The target, a CoA-binding domain-containing protein from core chlorophytes: MYGIDKFRQCLGGHLTSRFKLAVPALARPQTRPDTGMASKKVILDEDEAVAIAGRAKTVAVLGIKTEYQASQPAYFVADYLHGRGIKIIPVPVFYPEATHILNAPVVRDLRAIREPIDILDVFRKPSDLPAHLEDILALRPPVVWLQSGIRNPEFERALLDAGVAVVADRCLKVDRAAWDRLSPQSSL

The starting design, a 65-residue minibinder: QSIIDSIQDYAYGELDDEEEFVEILKEFAKRRGEFSPEVKERVRRYEEYQAFSEKVREAMEEVLA

This is the structural model for those sequences.
Amino acid sequence: MYGIDKFRQCLGGHLTSRFKLAVPALARPQTRPDTGMASKKVILDEDEAVAIAGRAKTVAVLGIKTEYQASQPAYFVADYLHGRGIKIIPVPVFYPEATHILNAPVVRDLRAIREPIDILDVFRKPSDLPAHLEDILALRPPVVWLQSGIRNPEFERALLDAGVAVVADRCLKVDRAAWDRLSPQSSL
Amino acid sequence: QSIIDSIQDYAYGELDDEEEFVEILKEFAKRRGEFSPEVKERVRRYEEYQAFSEKVREAMEEVLA
């Protein structure tokens, strides 16, 4: 069980040696609100998502859980990314007594994030997403990543209309692991 | 509450108690013939992409059986 499960997650199921060579042209996030009105769509494609995951250096995680929930995805995805050297800004919705997660001080207001981030990684039920929309639009991350099983068409559309790229229904851990296996210089 | 809602409560919501979640999954497994192929595929995706504990995975496999 454990070995097969970890193996499948690390591989992402779609690794080929040639994805790395095609990815750099797709790595540019779209942040130009004045020209991209046509053809904007949610990113569901593995190749595009893997490229975004591979470029990330700072990730804010909305809905992160604590070390006491280490078996749950809302913690262990962030833990994986942290172990790859990615800076994690923990933004929990619960756990009011938590002050630090993954050795970083928690942030409870997205608008208080003062540094550039590459991805806002989201672990919130689809029905809970609307409560965050105004704050996310104020933060204006280049990419919002809705984790596996999370879709909300109106929320996704609102972000796209504002020039925020959206990845949905994918796991950032799986896609980062896929990138690392395609990138021979990544020893992490 | 649907099985997908329950998985989301554990994955993204306030349900942190593993034993409670396992019991919820076992109750759904008693009715696994009622789930559409679409629902079963979504459950399978959660099992494949999430490193849930052995107890949780076993309960999810009962739903999928």

The site mixes charged and hydrophobic surfaces. The binder's first helix sets Y12 against target F123, R124 and I150, and the following loop meets target K65, Q72, F94 and Y95. Its third helix and the loop beyond reach target S148, D169, P73 and F76. All structures and outcomes here are computed, not measured.

## Round 1: Positions 11 and 12

Carrying A to V at position 11 and Y to K at position 12, the binder is predicted to interact far more weakly than the starting design. No reliable placement emerges. Losing the ring against target F123 and I150 may be responsible, as may crowding by valine.

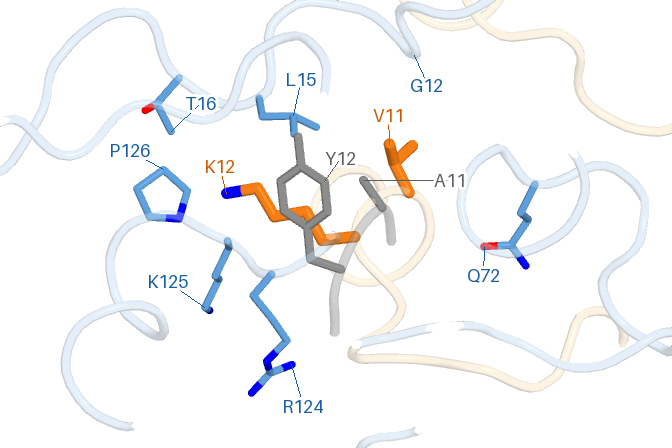
Y to K at position 12 and A to V at position 11 (old side chains gray, new orange), with target Q72, R124 and K125 (blue). In every panel, a dashed line is a polar contact in that particular model; the description keeps to bonds found in a majority of the models.

## Round 2: Positions 12 and 50

For Y to W at position 12 with Q to A at position 50, computed binding is essentially unaltered. Tryptophan additionally reaches target K125, P126 and G149 but loses tyrosine's hydrogen bond to the S148 backbone, while alanine leaves target P73. Gains and losses may cancel. The starting sequence remains the working design.

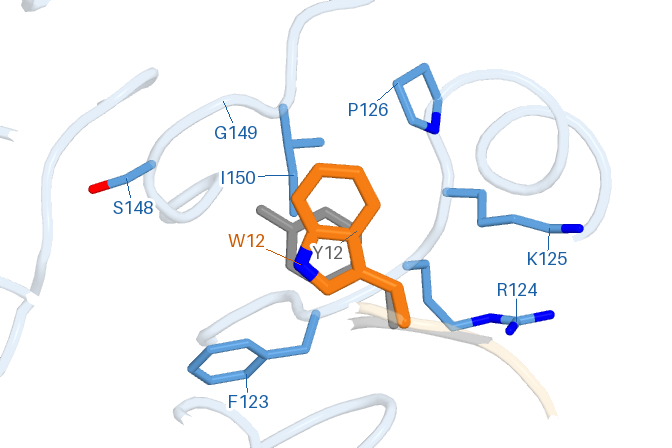
Y to W at position 12, with target F123, S148 and I150.

## Round 3: Positions 9, 47 and 49

With D to E at position 9, E to N at position 47 and Y to R at position 49 installed, the binder is expected to prove superior. E9 preserves the salt bridge to target K125, and N47 makes no lasting contact. On the third helix, R49 replaces a marginal contact with a salt bridge and a hydrogen bond to target D169, a plausible source of the gain. All three enter the working design.

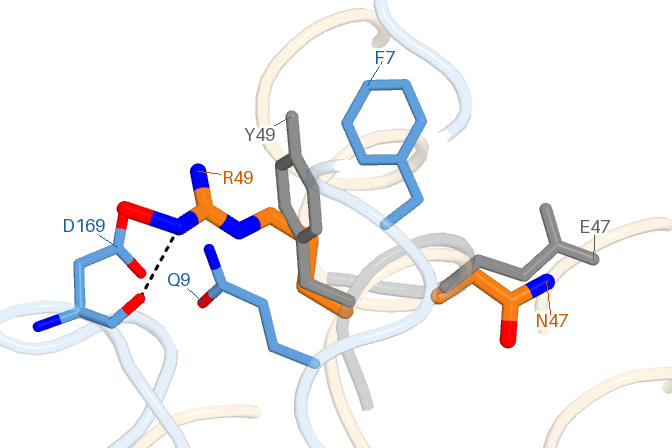
Y to R at position 49 and E to N at position 47, with target F7 and D169, the old binder overlaid on the new pose.

## Round 4: Positions 12 and 51

The predicted verdict on Y to W at position 12 with A to V at position 51 is strongly detrimental. Tryptophan again forfeits the hydrogen bond to target S148, while valine stays against target F76. These modest changes do not explain so large a loss.

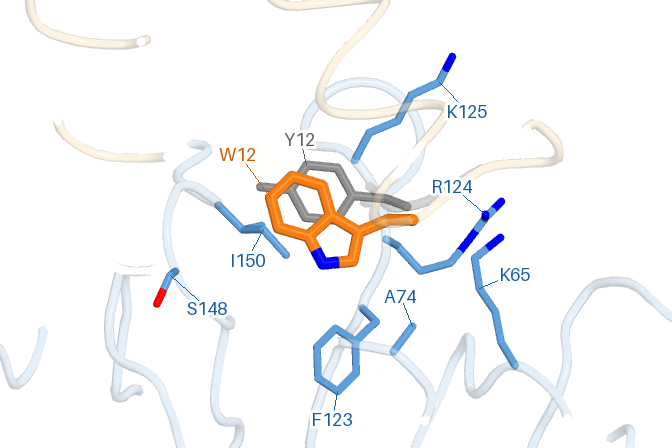
Y to W at position 12, with target F123, R124 and S148.

## Round 5: Positions 14, 16 and 18

Carrying E to V at position 14, D to R at position 16 and E to D at position 18, the binder forms a far weaker modelled interaction. V14 still touches target F94, and D18 hydrogen-bonds to target S71. R16, however, loses the salt bridge to target K65 and the hydrogen bond to Y95, making charge reversal the likeliest cause.

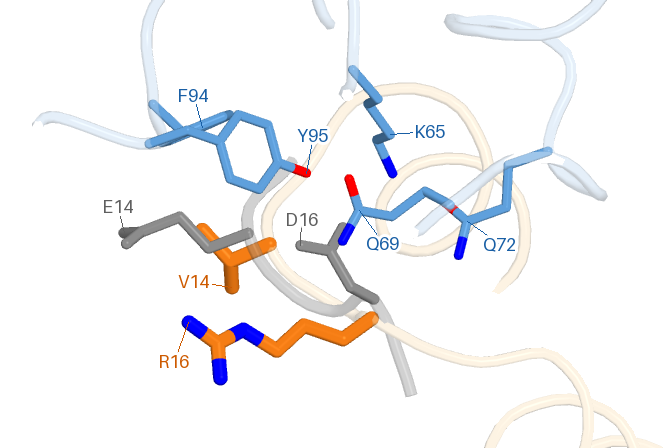
D to R at position 16 and E to V at position 14, with target K65, F94 and Y95.

## Round 6: Positions 15 and 49

Computed binding is about the same for L to A at position 15 with R to V at position 49, and neither is kept. V49 abandons target D169 for S148, while the A15 backbone hydrogen-bonds to target Q72. Either the salt bridge is dispensable or the new contacts compensate.

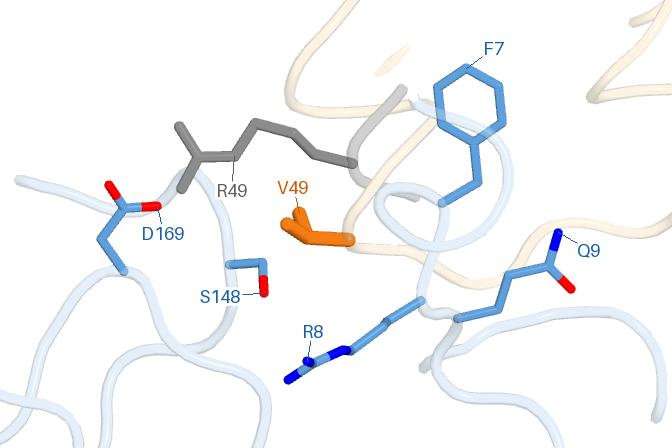
R to V at position 49, with target S148 and D169.

## Round 7: Positions 8, 11 and 49

With Q to N at position 8, A to I at position 11 and R to Y at position 49, the binder is predicted to be far inferior. The shorter N8 only grazes target K125 and P126, I11 meets target P73, and Y49 trades target D169 for F7. The binder shifts, perhaps to accommodate isoleucine.

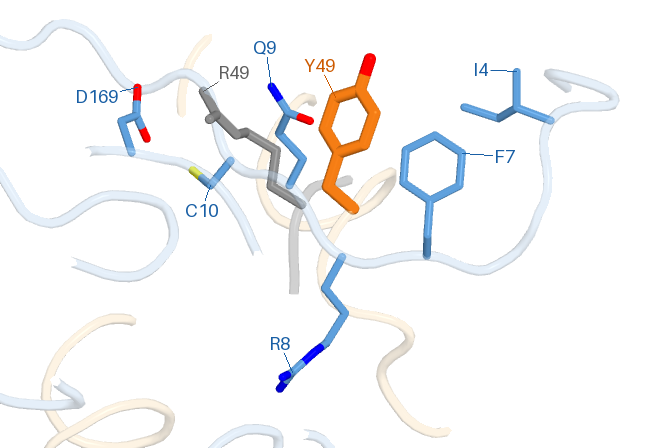
R to Y at position 49, with target F7 and D169.

## Round 8: Positions 8 and 9

Q to N at position 8 with E to Q at position 9 is computed to be highly detrimental. N8 falls short of target P126, and neutral Q9 loses the salt bridge to target K125. Reach, charge or both probably matter on this face of the first helix.

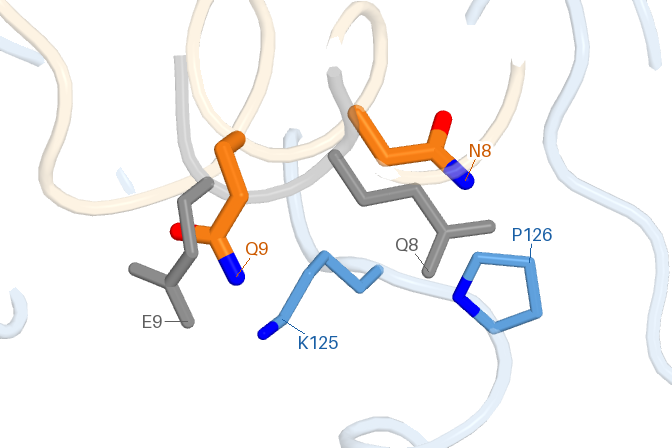
Q to N at position 8 and E to Q at position 9, with target K125 and P126.

## Round 9: Positions 15, 18 and 49

Bearing L to D at position 15, E to D at position 18 and R to K at position 49, the binder has a much weaker predicted interaction. K49 retains a salt bridge to target D169, but neither aspartate engages firmly. Binder D16 stops packing against target Y95, suggesting a disturbed loop.

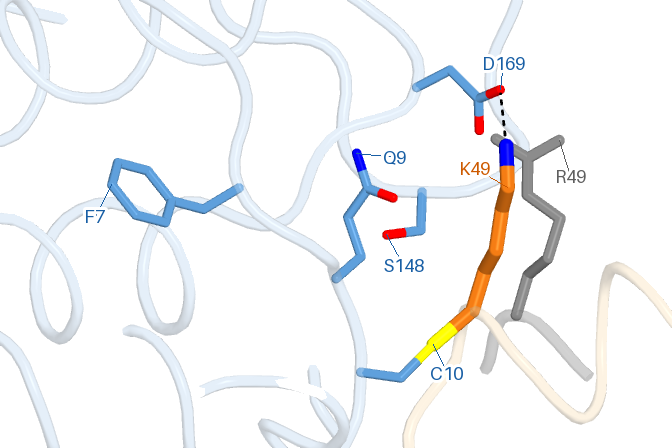
R to K at position 49, with target S148 and D169.

## Round 10: Positions 10 and 48

Weaker binding is computed for Y to L at position 10 with E to D at position 48. Leucine gives up tyrosine's contacts with target Q72, its backbone bonding to target K65 instead, while D48 merely brushes target R8. A flat ring may support the glutamine better.

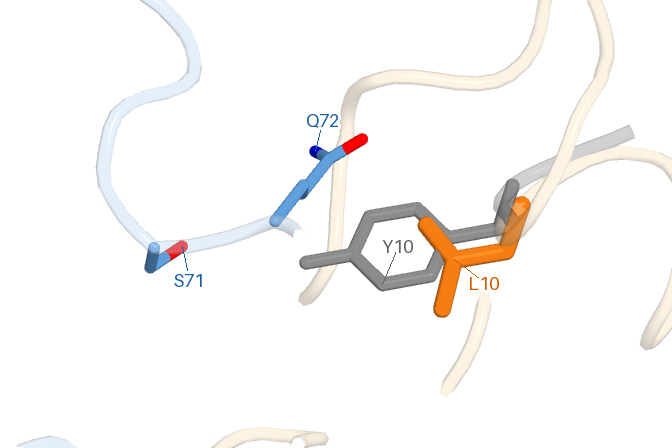
Y to L at position 10, with target S71 and Q72.

## Round 11: Positions 8, 15 and 49

With Q to E at position 8, L to H at position 15 and R to N at position 49 installed, a far inferior binder is expected. E8 stays against target K125 and P126, H15 finds no steady partner, and N49 loses target D169. The pose moves and binder D16 loses packing against target Q69 and Y95, so the damage appears distributed.

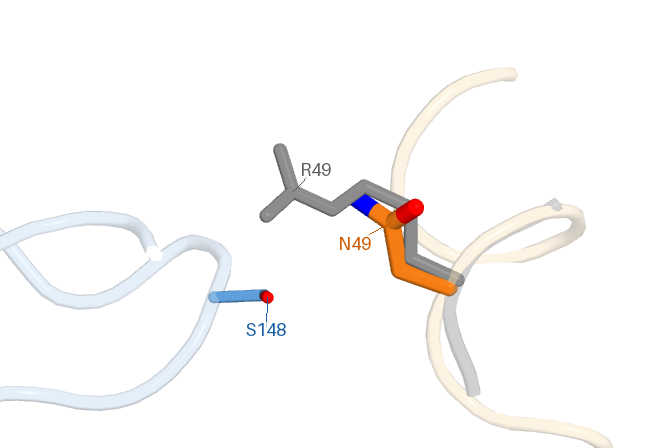
R to N at position 49, with target S148, the old binder overlaid on the new pose.

## Round 12: Positions 48 and 51

The predicted verdict on E to Q at position 48 with A to L at position 51 is strongly beneficial. L51, in the loop after the third helix, rests on target F76 as alanine does, but probably buries more of the ring. Q48 makes no steady contact, though removing a charge could contribute. Both join the working design.

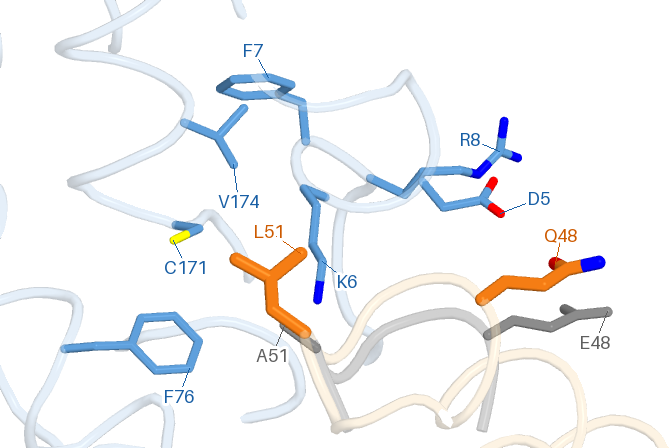
A to L at position 51 and E to Q at position 48, with target F7, F76 and V174.

## Round 13: Positions 12, 49 and 51

Carrying Y to W at position 12, R to E at position 49 and L to M at position 51, the binder is modelled to interact more weakly. M51 keeps contact with target F76. W12 lacks the hydrogen bond to target S148, and E49 brings negative charge beside target D169, where repulsion is likely.

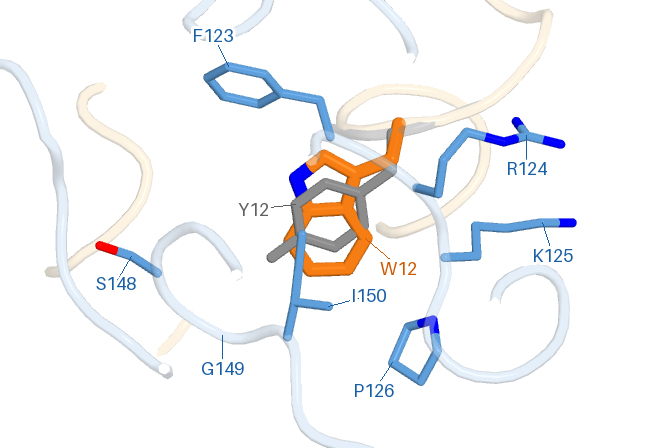
Y to W at position 12, with target F123, P126 and I150.

## Round 14: Positions 14, 49 and 52

Far weaker binding is computed for E to P at position 14, R to Y at position 49 and F to Y at position 52. P14 stays on target F94, Y52 meets target P73, and Y49 leaves target D169 for Q9, C10 and G12. The added contacts apparently cannot offset the lost salt bridge or a stiffened loop.

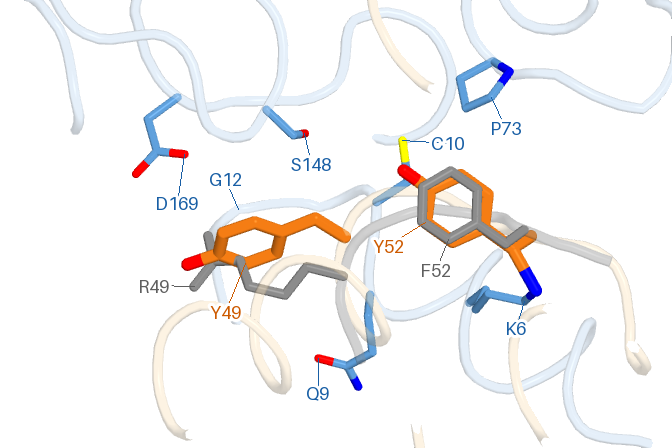
R to Y at position 49 and F to Y at position 52, with target C10, P73 and D169.

## Round 15: Positions 14 and 52

With just E to P at position 14 and F to Y at position 52, the binder is predicted to be inferior. P14 touches target F94 and Y52 has no steady partner, so contacts leave the loss unexplained. It is milder than in round 14, suggesting that replacing R49 contributes there.

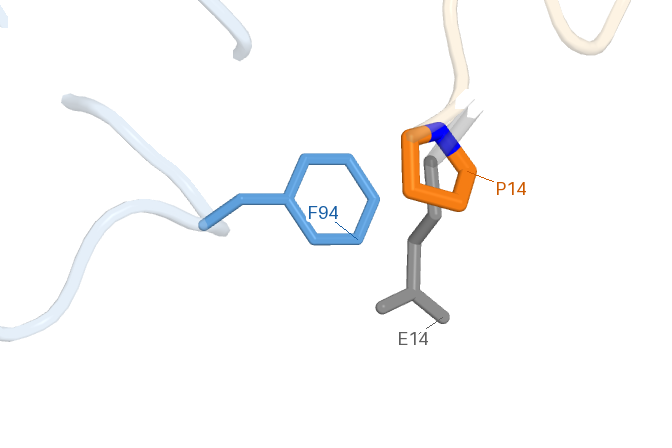
E to P at position 14, with target F94.

## Round 16: Positions 45 and 49

R to K at position 45 with R to Y at position 49 is computed to be detrimental. K45 takes over the salt bridge to target D169, to which Y49 also hydrogen-bonds. Yet the binder shifts and its L51 slips from target F76 to P73, plausibly sacrificing hydrophobic burial.

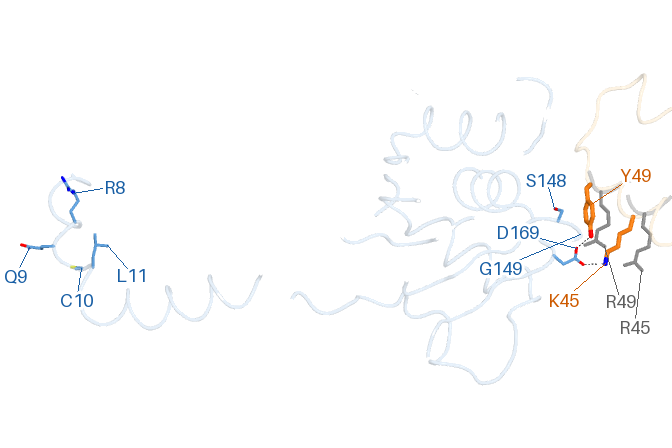
R to Y at position 49 and R to K at position 45, with target S148, G149 and D169.

## Round 17: Positions 8 and 50

Carrying Q to R at position 8 and Q to S at position 50, the binder forms a weaker predicted interaction. R8 retains packing on target K125 and P126, though it adds positive charge beside the lysine. S50 loses the hydrogen bond to the target S148 backbone, probably for lack of reach.

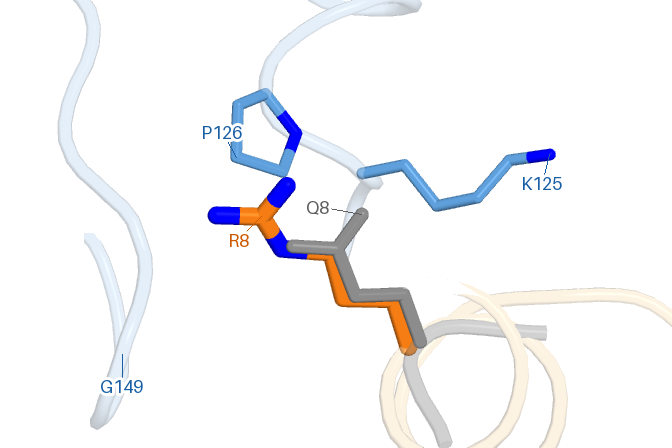
Q to R at position 8, with target K125 and P126.

## Round 18: Positions 14 and 49

Computed binding is weaker for E to P at position 14 with R to Y at position 49. P14 remains on target F94, Y49 replaces the salt bridge to target D169 with a hydrogen bond, and binder Q50 and L51 lose their holds on target S148 and F76. The loss is smaller than in round 14, implicating Y52 in that combination.

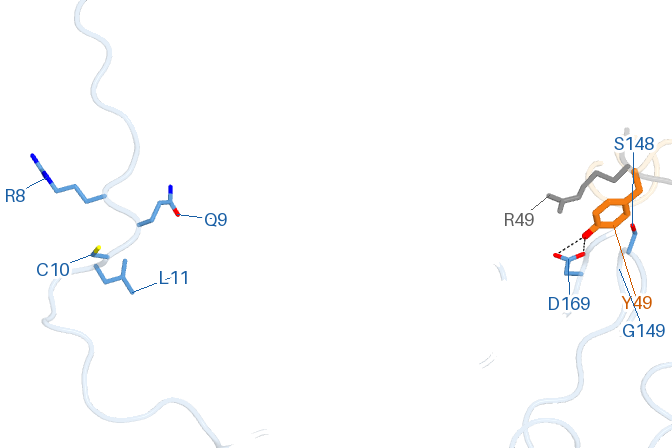
R to Y at position 49, with target S148, G149 and D169.

## What the target wants

The best design combines the substitutions of rounds 3 and 12 and is predicted to bind far better than the start, with a confidently modelled interface: QSIIDSIQEYAYGELDDEEEFVEILKEFAKRRGEFSPEVKERVRRYNQRQLFSEKVREAMEEVLA

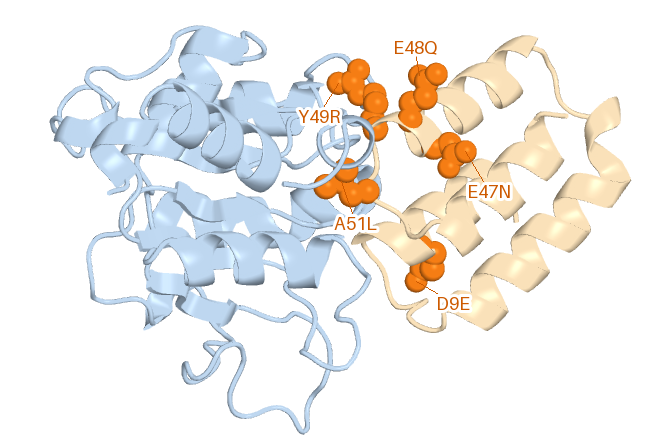
The final complex, target pale blue and binder pale orange, with side chains that differ from the start as orange spheres.

Because substitutions come in groups, individual preferences remain inferences. On the binder's first helix, the predictions favor glutamine at position 8 against target K125 and P126, an acid at 9 for target K125, and tyrosine at 10 against target Q72. Tyrosine at 12 combines packing on target F123, R124 and I150 with a hydrogen bond to S148. In the adjoining loop, they favor keeping G13 at target K65, E14 on target F94, and aspartate at 16 for target K65 and Y95.

Further along, they favor leucine at position 51 on target F76, glutamine at 50 reaching the target S148 backbone, and arginine at 49 for target D169, although valine there is tolerated alongside A15.

The predictions disfavor combinations that place like charges beside target K65, K125 or D169, enlarge binder A11, or put proline at 14, a polar residue at 15 or tyrosine at 49. Tryptophan at 12 appears in no improved design despite its broader footprint: touching more of the target does not by itself improve predicted binding.